The site on this thioesterase domain-containing protein from Sordariomycetes poses a mixed chemical problem. Helices and loops place nonpolar side chains beside positive charges and exposed backbone, so a binder must cover greasy surface without leaving buried polar groups unpaired.

Target sequence: MEITGTPEERVQLLLDFASKSDKNWQSRISPYVKLLSVDASAPHPSVVFSFIVAECHNNASDNMHGGAIATLFDWATSMPLALVCRPGYWSFMGVSRSLNVSYLRPAPVGTECVVECEIVSVGKRLAMLRGTLRRRSDGAILAICNHDKVNTDPPVGKL

Starting minibinder, 63 residues: SRRYEIAIDVPAADAVFVIFLIQQGLFDPRKIGLPADARLKILAIYESPDGKSYRLVLEVEEN

The two are predicted to dock like this:
Amino acid sequence: MEITGTPEERVQLLLDFASKSDKNWQSRISPYVKLLSVDASAPHPSVVFSFIVAECHNNASDNMHGGAIATLFDWATSMPLALVCRPGYWSFMGVSRSLNVSYLRPAPVGTECVVECEIVSVGKRLAMLRGTLRRRSDGAILAICNHDKVNTDPPVGKL
Amino acid sequence: SRRYEIAIDVPAADAVFVIFLIQQGLFDPRKIGLPADARLKILAIYESPDGKSYRLVLEVEEN
Repeated sequence: MEITGTPEERVQLLLDFASKSDKNWQSRISPYVKLLSVDASAPHPSVVFSFIVAECHNNASDNMHGGAIATLFDWATSMPLALVCRPGYWSFMGVSRSLNVSYLRPAPVGTECVVECEIVSVGKRLAMLRGTLRRRSDGAILAICNHDKVNTDPPVGKL
Repeated sequence: SRRYEIAIDVPAADAVFVIFLIQQGLFDPRKIGLPADARLKILAIYESPDGKSYRLVLEVEEN
């Protein structure tokens, strides 16, 4: 099987999948996301993406819709889990229990952003994830996210 | 359509990637001798006694 890859390749594969189908919720967001860096080291494994606000993300005022920002965070803040997962432990990426977003500054169409994603804490059952959306030009924080997930991996049995 | 179960054995080093591919619908079923349109769901995971491989029990659905 040609399926072994580095932590960066794992995140890129998940990004490529998110970009392929017009059937998934985030199909208008994922094509505008690029992977910038991966840091698998403890205690806060992290992933950083770039994101470009496009017209399809707009609200009525030519700024990124808050729902689009929430969709971006829902997907992006989950990606650091790919750096720590193993069978029985976050390999299914879990399910969201809560997603909290604070919208701090507008993101007009054309804005290039950085999406900083990290594991705040992770255990067998629960994970706390954090995201920050920054304007790339000056580092200003546009939105922040706290995201709680529950592990959904089946337990690992012993042969 | 028909549905049935199979098991595959995967080296421990590959297990996370195989699980990712299956969960995301990206795993090519032909790599395990199934039709290209087979859909797979992971039902159970077992670790081998030496910890060097995993057995994935898969539900297969074919049209």

All structures and binding outcomes here are computational estimates, and none has been measured.

## Design 1

The binder takes four substitutions: aspartate 14 to valine, valine 16 to methionine, glutamine 23 to phenylalanine and isoleucine 42 to methionine. Asp14 grazes target Ile3 and Thr4, Val16 meets target Arg10, Cys85 and Arg86, and the other two touch target Phe92. Built from the start, this variant is predicted to be much the weaker binder.

Met16 spreads to target Ile3, Pro87 and Ser91, while Met42 leaves target Phe92. Binder Phe17 and Ile19 also lose contacts, suggesting that added bulk displaces their helix.

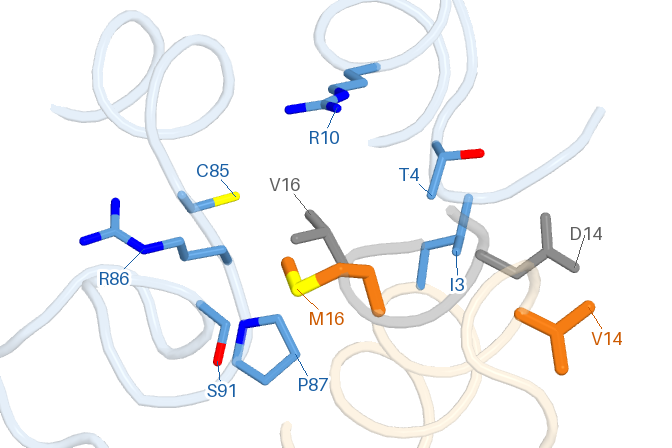
Valine 16 to methionine and aspartate 14 to valine near target Ile3, Cys85 and Arg86, with old side chains gray, new ones orange and target residues blue. These views use one predicted model apiece and draw its polar contacts as dashes; only those that persist from model to model count as bonds in the text.

## Design 2

Binder isoleucine 19 goes to histidine and phenylalanine 27 to lysine. Ile19 rests against target Pro87, Ser91 and Phe92, while Phe27 has no lasting partner. This form is predicted to perform far worse than the start.

It cannot be placed reliably, so its contacts are unknown. Histidine may be too polar for the proline and phenylalanine rings.

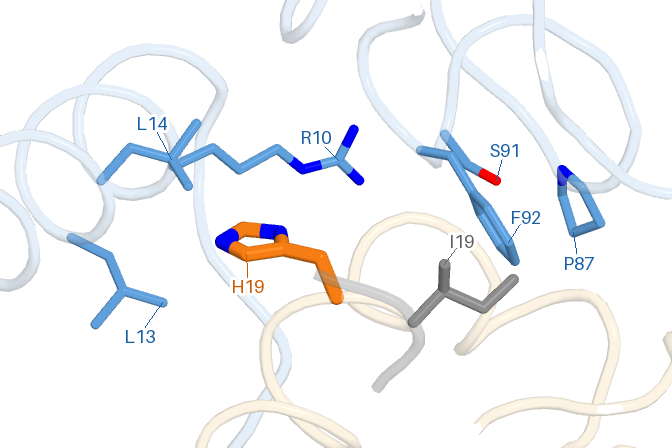
Isoleucine 19 to histidine, overlaid on the earlier pose, near target Pro87, Ser91 and Phe92.

## Design 3

Binder glutamine 23 goes to leucine and isoleucine 45 to tyrosine. Gln23 touches target Phe92, while Ile45 lies against target Pro154 and Val156 and pairs with the Gly157 backbone. With these substitutions, predicted binding becomes much weaker.

Tyr45 adds packing and hydrogen bonds to the backbone of target Gly88 and Pro154, but binder Val16 and Phe17 lose contacts. The large ring may fit at the helix's expense.

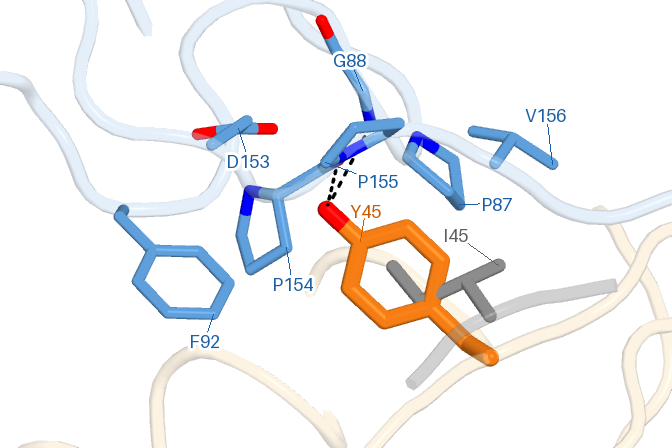
Isoleucine 45 to tyrosine among target Pro87, Gly88, Phe92 and Pro154.

## Design 4

Binder phenylalanine 20 goes to arginine and tyrosine 54 to valine. Phe20 sits among target Arg10, Cys85, Ser91 and Met93, and Tyr54 covers target Pro87. The variant is modelled as far weaker than the start.

No dependable pose emerges. Arginine would bring a positive charge into a largely nonpolar pocket beside target Arg10, though losing the tyrosine ring could also matter.

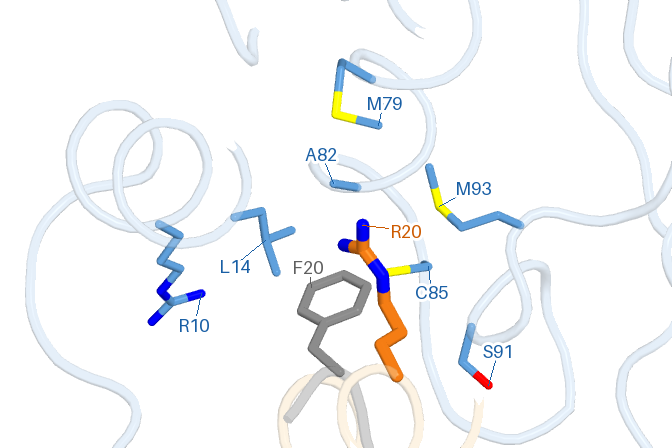
Phenylalanine 20 to arginine near target Arg10, Cys85 and Met93.

## Design 5

Binder isoleucine 19 goes to valine and tyrosine 46 to isoleucine. Ile19 contacts target Pro87, Ser91 and Phe92, and Tyr46 lies along target Gly157 and Leu159. This form is predicted to perform on a par with the start, which is retained.

The binder shifts, leaving Val19 without a steady partner and Ile46 against target Lys158 and Leu159. Lost packing on target Phe92 may be offset by gains elsewhere, including a salt bridge from binder Asp14 to target Arg10.

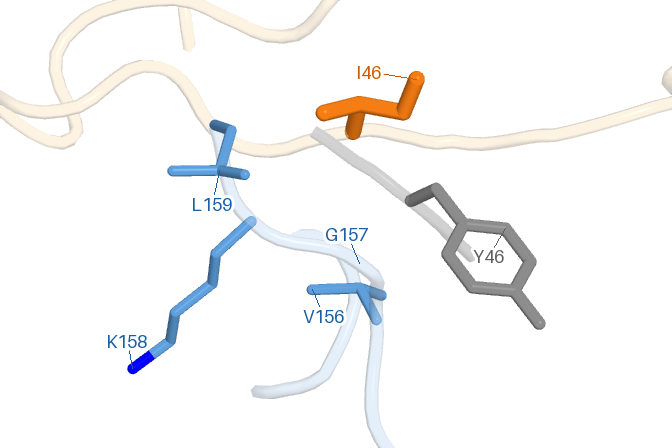
Tyrosine 46 to isoleucine beside target Gly157, Lys158 and Leu159.

## Design 6

Binder glutamate 47 goes to lysine and tyrosine 54 to arginine. Glu47 pairs with the backbone of target Gly157 and Leu159 and forms a salt bridge with Lys158, while Tyr54 touches target Pro87. Once both are introduced, the binder is expected to become much weaker.

Its placement is uncertain. Added positive charge near a basic surface, loss of the ring on target Pro87, or both could be responsible.

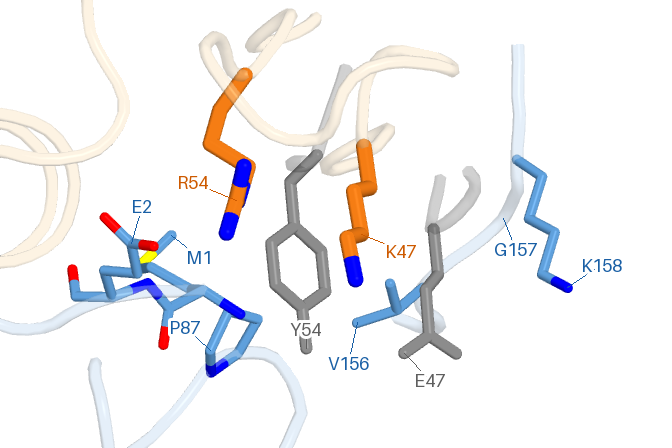
Glutamate 47 to lysine and tyrosine 54 to arginine near target Pro87, Val156 and Lys158.

## Design 7

Binder phenylalanine 20 goes to tyrosine and phenylalanine 27 to leucine. Phe20 meets target Arg10, Cys85, Ser91 and Met93, whereas Phe27 has no consistent contact. The variant is computed to be neither stronger nor weaker than the start and is set aside.

Tyr20 touches target Leu14 and Met93, and Leu27 stays unengaged. The ring appears to trade one patch of packing for a comparable one.

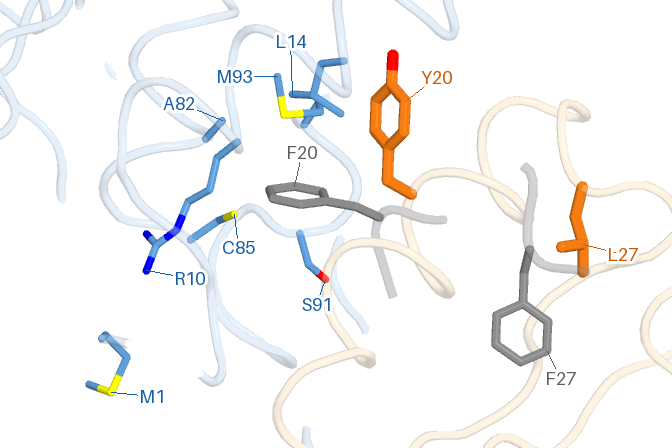
Phenylalanine 20 to tyrosine and phenylalanine 27 to leucine with target Met1, Leu14 and Met93.

## Design 8

Binder lysine 31 goes to arginine and isoleucine 42 to leucine. Lys31, in a loop, has no regular partner, while Ile42, on a strand, touches target Phe92. This form is predicted to perform worse than the start.

Arg31 reaches target Ile3 and Leu42 keeps target Phe92. Binder Ala15 gains target Pro87 as binder Ile19 loses target Ser91. These contacts do not clearly explain the decline.

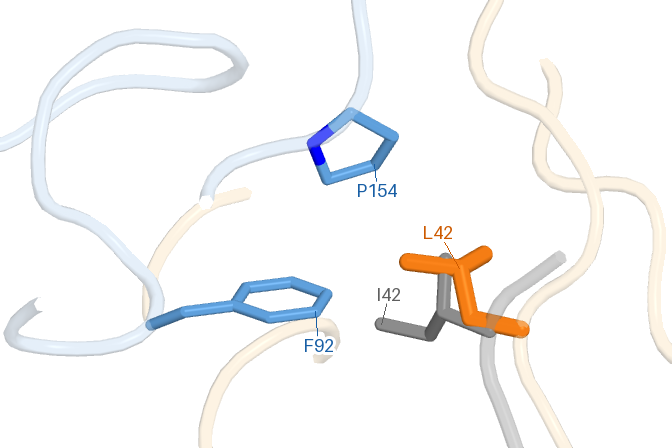
Isoleucine 42 to leucine beside target Phe92 and Pro154.

## Design 9

The binder changes alanine 13 to serine, phenylalanine 20 to alanine, glutamine 23 to methionine and glutamate 47 to serine. On the target, the old residues respectively graze Thr4, occupy the Met93 pocket, touch Phe92 and bridge to Lys158. With these substitutions, modelled binding becomes weaker.

Ala20 only brushes target Leu14, and Ser47 keeps the backbone pairing without the salt bridge. The vacated pocket is a plausible cost, though it is not isolated.

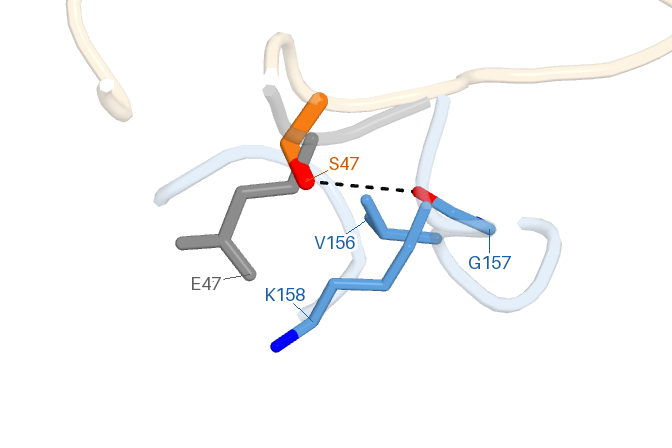
Glutamate 47 to serine beside target Val156, Gly157 and Lys158.

## Design 10

The binder changes phenylalanine 17 to aspartate, leucine 21 to phenylalanine, leucine 26 to arginine and tyrosine 54 to serine. Binder Phe17 touches target Ile3, Thr4 and Arg10, and Leu21 has no stable contact. Leu26 meets the target's own Phe17, and Tyr54 its Pro87. The variant is predicted to be far weaker than the start.

No reliable arrangement is found. Making three packing residues charged or polar probably removes too much nonpolar surface.

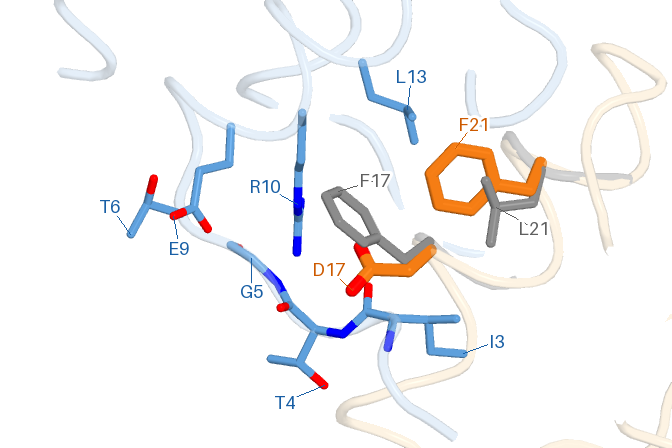
Phenylalanine 17 to aspartate and leucine 21 to phenylalanine, overlaid on the earlier pose, near target Ile3, Arg10 and Leu13.

## Design 11

The binder changes phenylalanine 17 to tryptophan, isoleucine 19 to asparagine, phenylalanine 20 to tyrosine and leucine 26 to valine. Their old target partners include Arg10, Pro87, Met93 and Phe17, respectively. This form is expected to perform far worse than the start, still the best design so far.

Trp17 reaches target Leu13 and Leu14, Tyr20 leaves target Met93, and Asn19 exchanges its packing for a hydrogen bond to target Ser91. That bond may not repay the nonpolar contact surrendered.

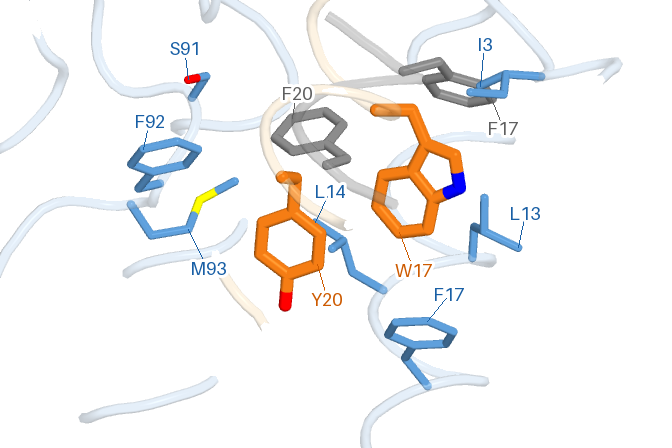
Phenylalanine 17 to tryptophan and phenylalanine 20 to tyrosine near target Leu13, Leu14, Phe17 and Phe92.

## Design 12

Binder valine 16 goes to glycine and glutamate 47 to arginine. Val16 presses against target Arg10, Cys85 and Arg86, and Glu47 bridges to target Lys158. Once both are introduced, the binder is predicted to become tighter, and both are carried forward.

The Gly16 backbone hydrogen bonds to target Ser91, and binder Asp14 and Ala15 settle against target Thr4 and Pro87. Arg47 keeps the backbone pairing but loses the salt bridge. Glycine usually destabilizes a helix, but here removing the side chain may allow a closer approach.

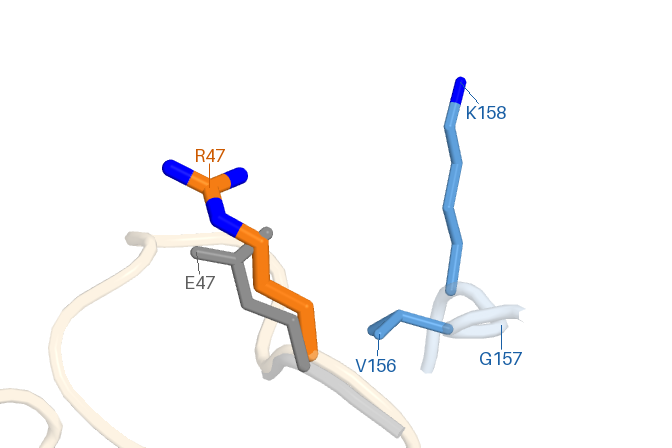
Glutamate 47 to arginine beside target Val156, Gly157 and Lys158.

## Design 13

Binder phenylalanine 17 goes to tryptophan and phenylalanine 20 to methionine. Phe17 now lies against target Arg10, Leu13 and Leu14. Phe20 contacts target Leu14, Ala82, Cys85, Ser91 and Met93, with a backbone hydrogen bond to Ser91. Built from design 12, the variant is the stronger binder in the prediction and becomes the best design so far.

Trp17 keeps the same partners, while Met20 gives up target Leu14 and the hydrogen bond. No added contact explains the gain, though flexible methionine may fit the pocket more comfortably.

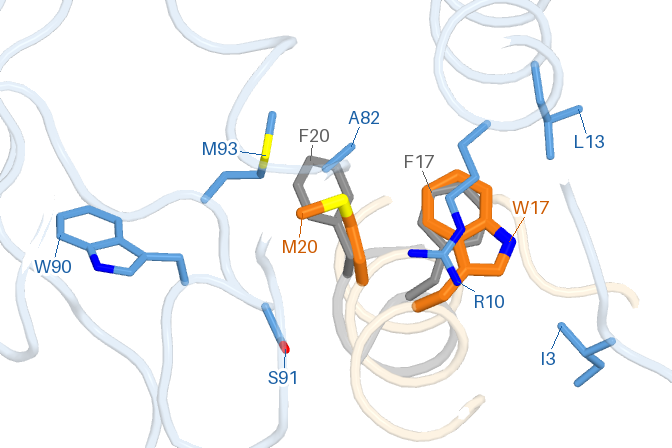
Phenylalanine 20 to methionine and phenylalanine 17 to tryptophan near target Arg10, Leu13, Ala82 and Met93.

## Design 14

Binder glutamine 23 goes to histidine and arginine 47 to glutamate. Gln23 touches target Phe92, and Arg47 pairs with the backbone of target Gly157 and Leu159. This form is computed to perform about as well as design 13, which is retained.

Those contacts persist, and Glu47 restores the salt bridge to target Lys158. Salt bridges must compete with water, so the backbone pairing may matter more than the charge.

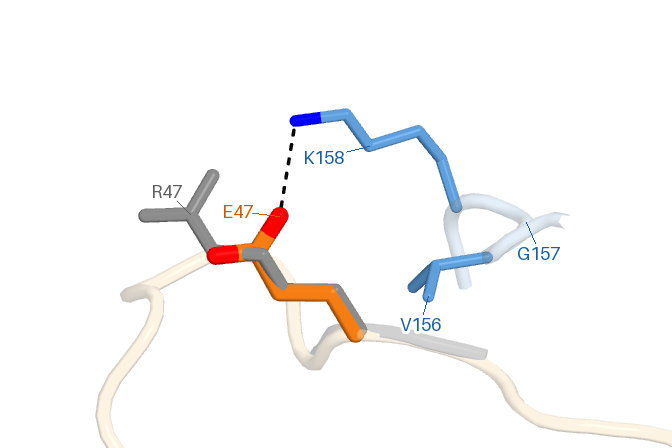
Arginine 47 to glutamate beside target Val156, Gly157 and Lys158.

## Design 15

Binder alanine 13 goes to aspartate and glycine 16 to glutamine. Ala13 grazes target Arg10, and Gly16 bonds to target Ser91. With these substitutions, predicted binding becomes much weaker than in design 13.

Asp13 finds no steady partner, and Gln16 meets target Cys85 and Arg86 without the Ser91 bond. A side chain here probably props the helix away from the target loop.

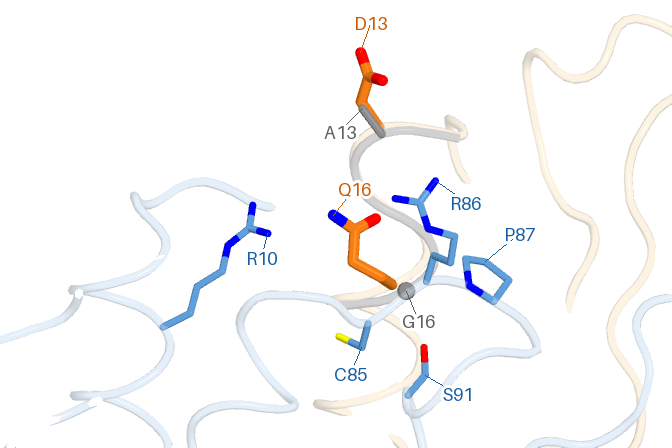
Glycine 16 to glutamine and alanine 13 to aspartate near target Arg10, Cys85, Arg86 and Ser91.

## Design 16

Binder glycine 16 goes to valine and methionine 20 to phenylalanine. Gly16 bonds to target Ser91, and Met20 sits among target Ala82, Cys85, Ser91 and Met93. Built from design 13, the variant is modelled as much the weaker binder.

Val16 contacts target Arg10, Cys85 and Arg86 but lacks the hydrogen bond, and Phe20 reaches only target Leu14. Binder Ala15 also leaves target Pro87, again suggesting that bulk at position 16 prevents close seating.

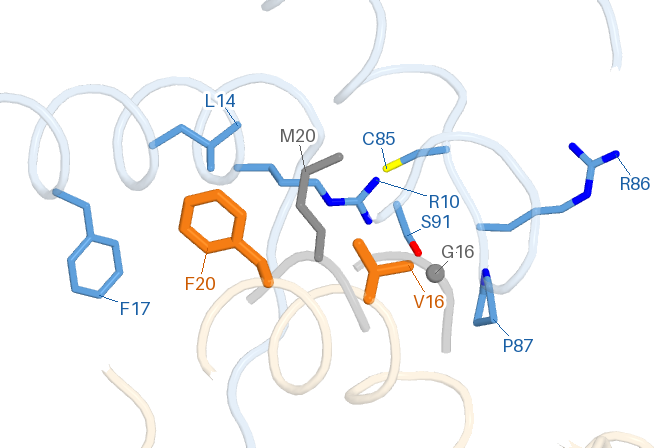
Methionine 20 to phenylalanine and glycine 16 to valine near target Arg10, Leu14, Cys85 and Ser91.

## Design 17

Binder tryptophan 17 goes to aspartate and methionine 20 to threonine. Trp17 covers target Arg10, Leu13 and Leu14, and Met20 fills the pocket by target Met93. This form is predicted to perform far worse than the best design so far.

The binder moves, neither new residue holds a contact, and Gly16 loses its bond to target Ser91. Short polar side chains probably cannot anchor the helix on this surface.

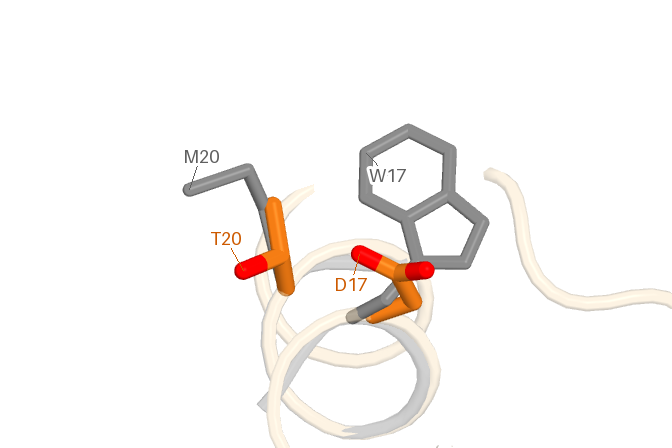
Methionine 20 to threonine and tryptophan 17 to aspartate, with the earlier binder overlaid on the variant's pose.

## Design 18

The binder changes tryptophan 17 to phenylalanine, glutamine 23 to histidine, leucine 26 to tyrosine and arginine 47 to glutamate. On the target, Trp17 covers Arg10, Leu13 and Leu14, while the other three respectively meet Phe92, Phe17 and the backbone of Gly157 and Leu159. Once all four are introduced, the binder is predicted to become tighter than design 13, and they are kept.

Binder Phe17 and His23 retain their predecessors' partners, Tyr26 spans target Leu14 and Phe17, and Glu47 bridges to target Lys158. Target Arg10 gains a hydrogen bond with the binder's Ala13 backbone and a salt bridge with its Asp14, and binder Met20 reaches target Leu14. Since the substitutions at 23 and 47 together change little in design 14, the rings at 17 and 26 are the likelier contributors.

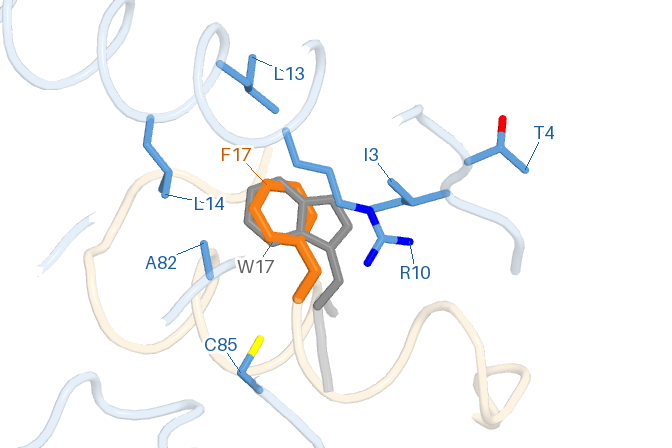
Tryptophan 17 to phenylalanine near target Arg10, Leu13 and Leu14.

## What the target favors

Design 18 is the best overall, with a confidently modelled interface and far better predicted binding than the start. It differs from the start by Gly16, Met20, His23 and Tyr26.

Its sequence: SRRYEIAIDVPAADAGFVIMLIHQGYFDPRKIGLPADARLKILAIYESPDGKSYRLVLEVEEN

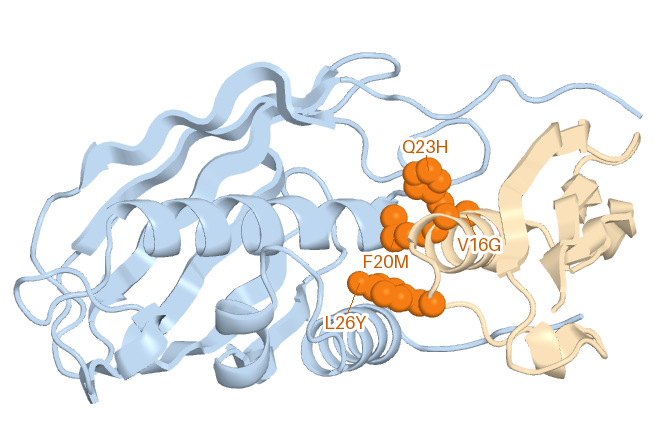
The whole complex, with the target pale blue, the binder pale orange and side chains that differ from the start as orange spheres.

The predictions favor a closely seated binder helix, although substitutions always come in groups and individual roles remain inferences. Glycine suits position 16, where the backbone meets target Ser91. Position 17 favors an aromatic ring against target Arg10, Leu13 and Leu14, and position 20 a sizeable nonpolar side chain, such as methionine, toward target Ala82, Cys85 and Met93. A branched nonpolar residue suits position 19, and tyrosine at 26 can cover target Leu14 and Phe17.

A second anchor comes from binder residues 45 to 47, whose backbone pairs with target Gly157 and Leu159, and either glutamate or arginine serves at 47. The favored designs also keep binder Ile42 against target Phe92, Ile45 against target Pro154 and Val156, and Tyr54 against target Pro87.

The predictions disfavor designs with bulk at binder position 16 or a large ring at 45, with charged or small polar residues at 17 or 20, with polar residues at 19, or without the ring at 54.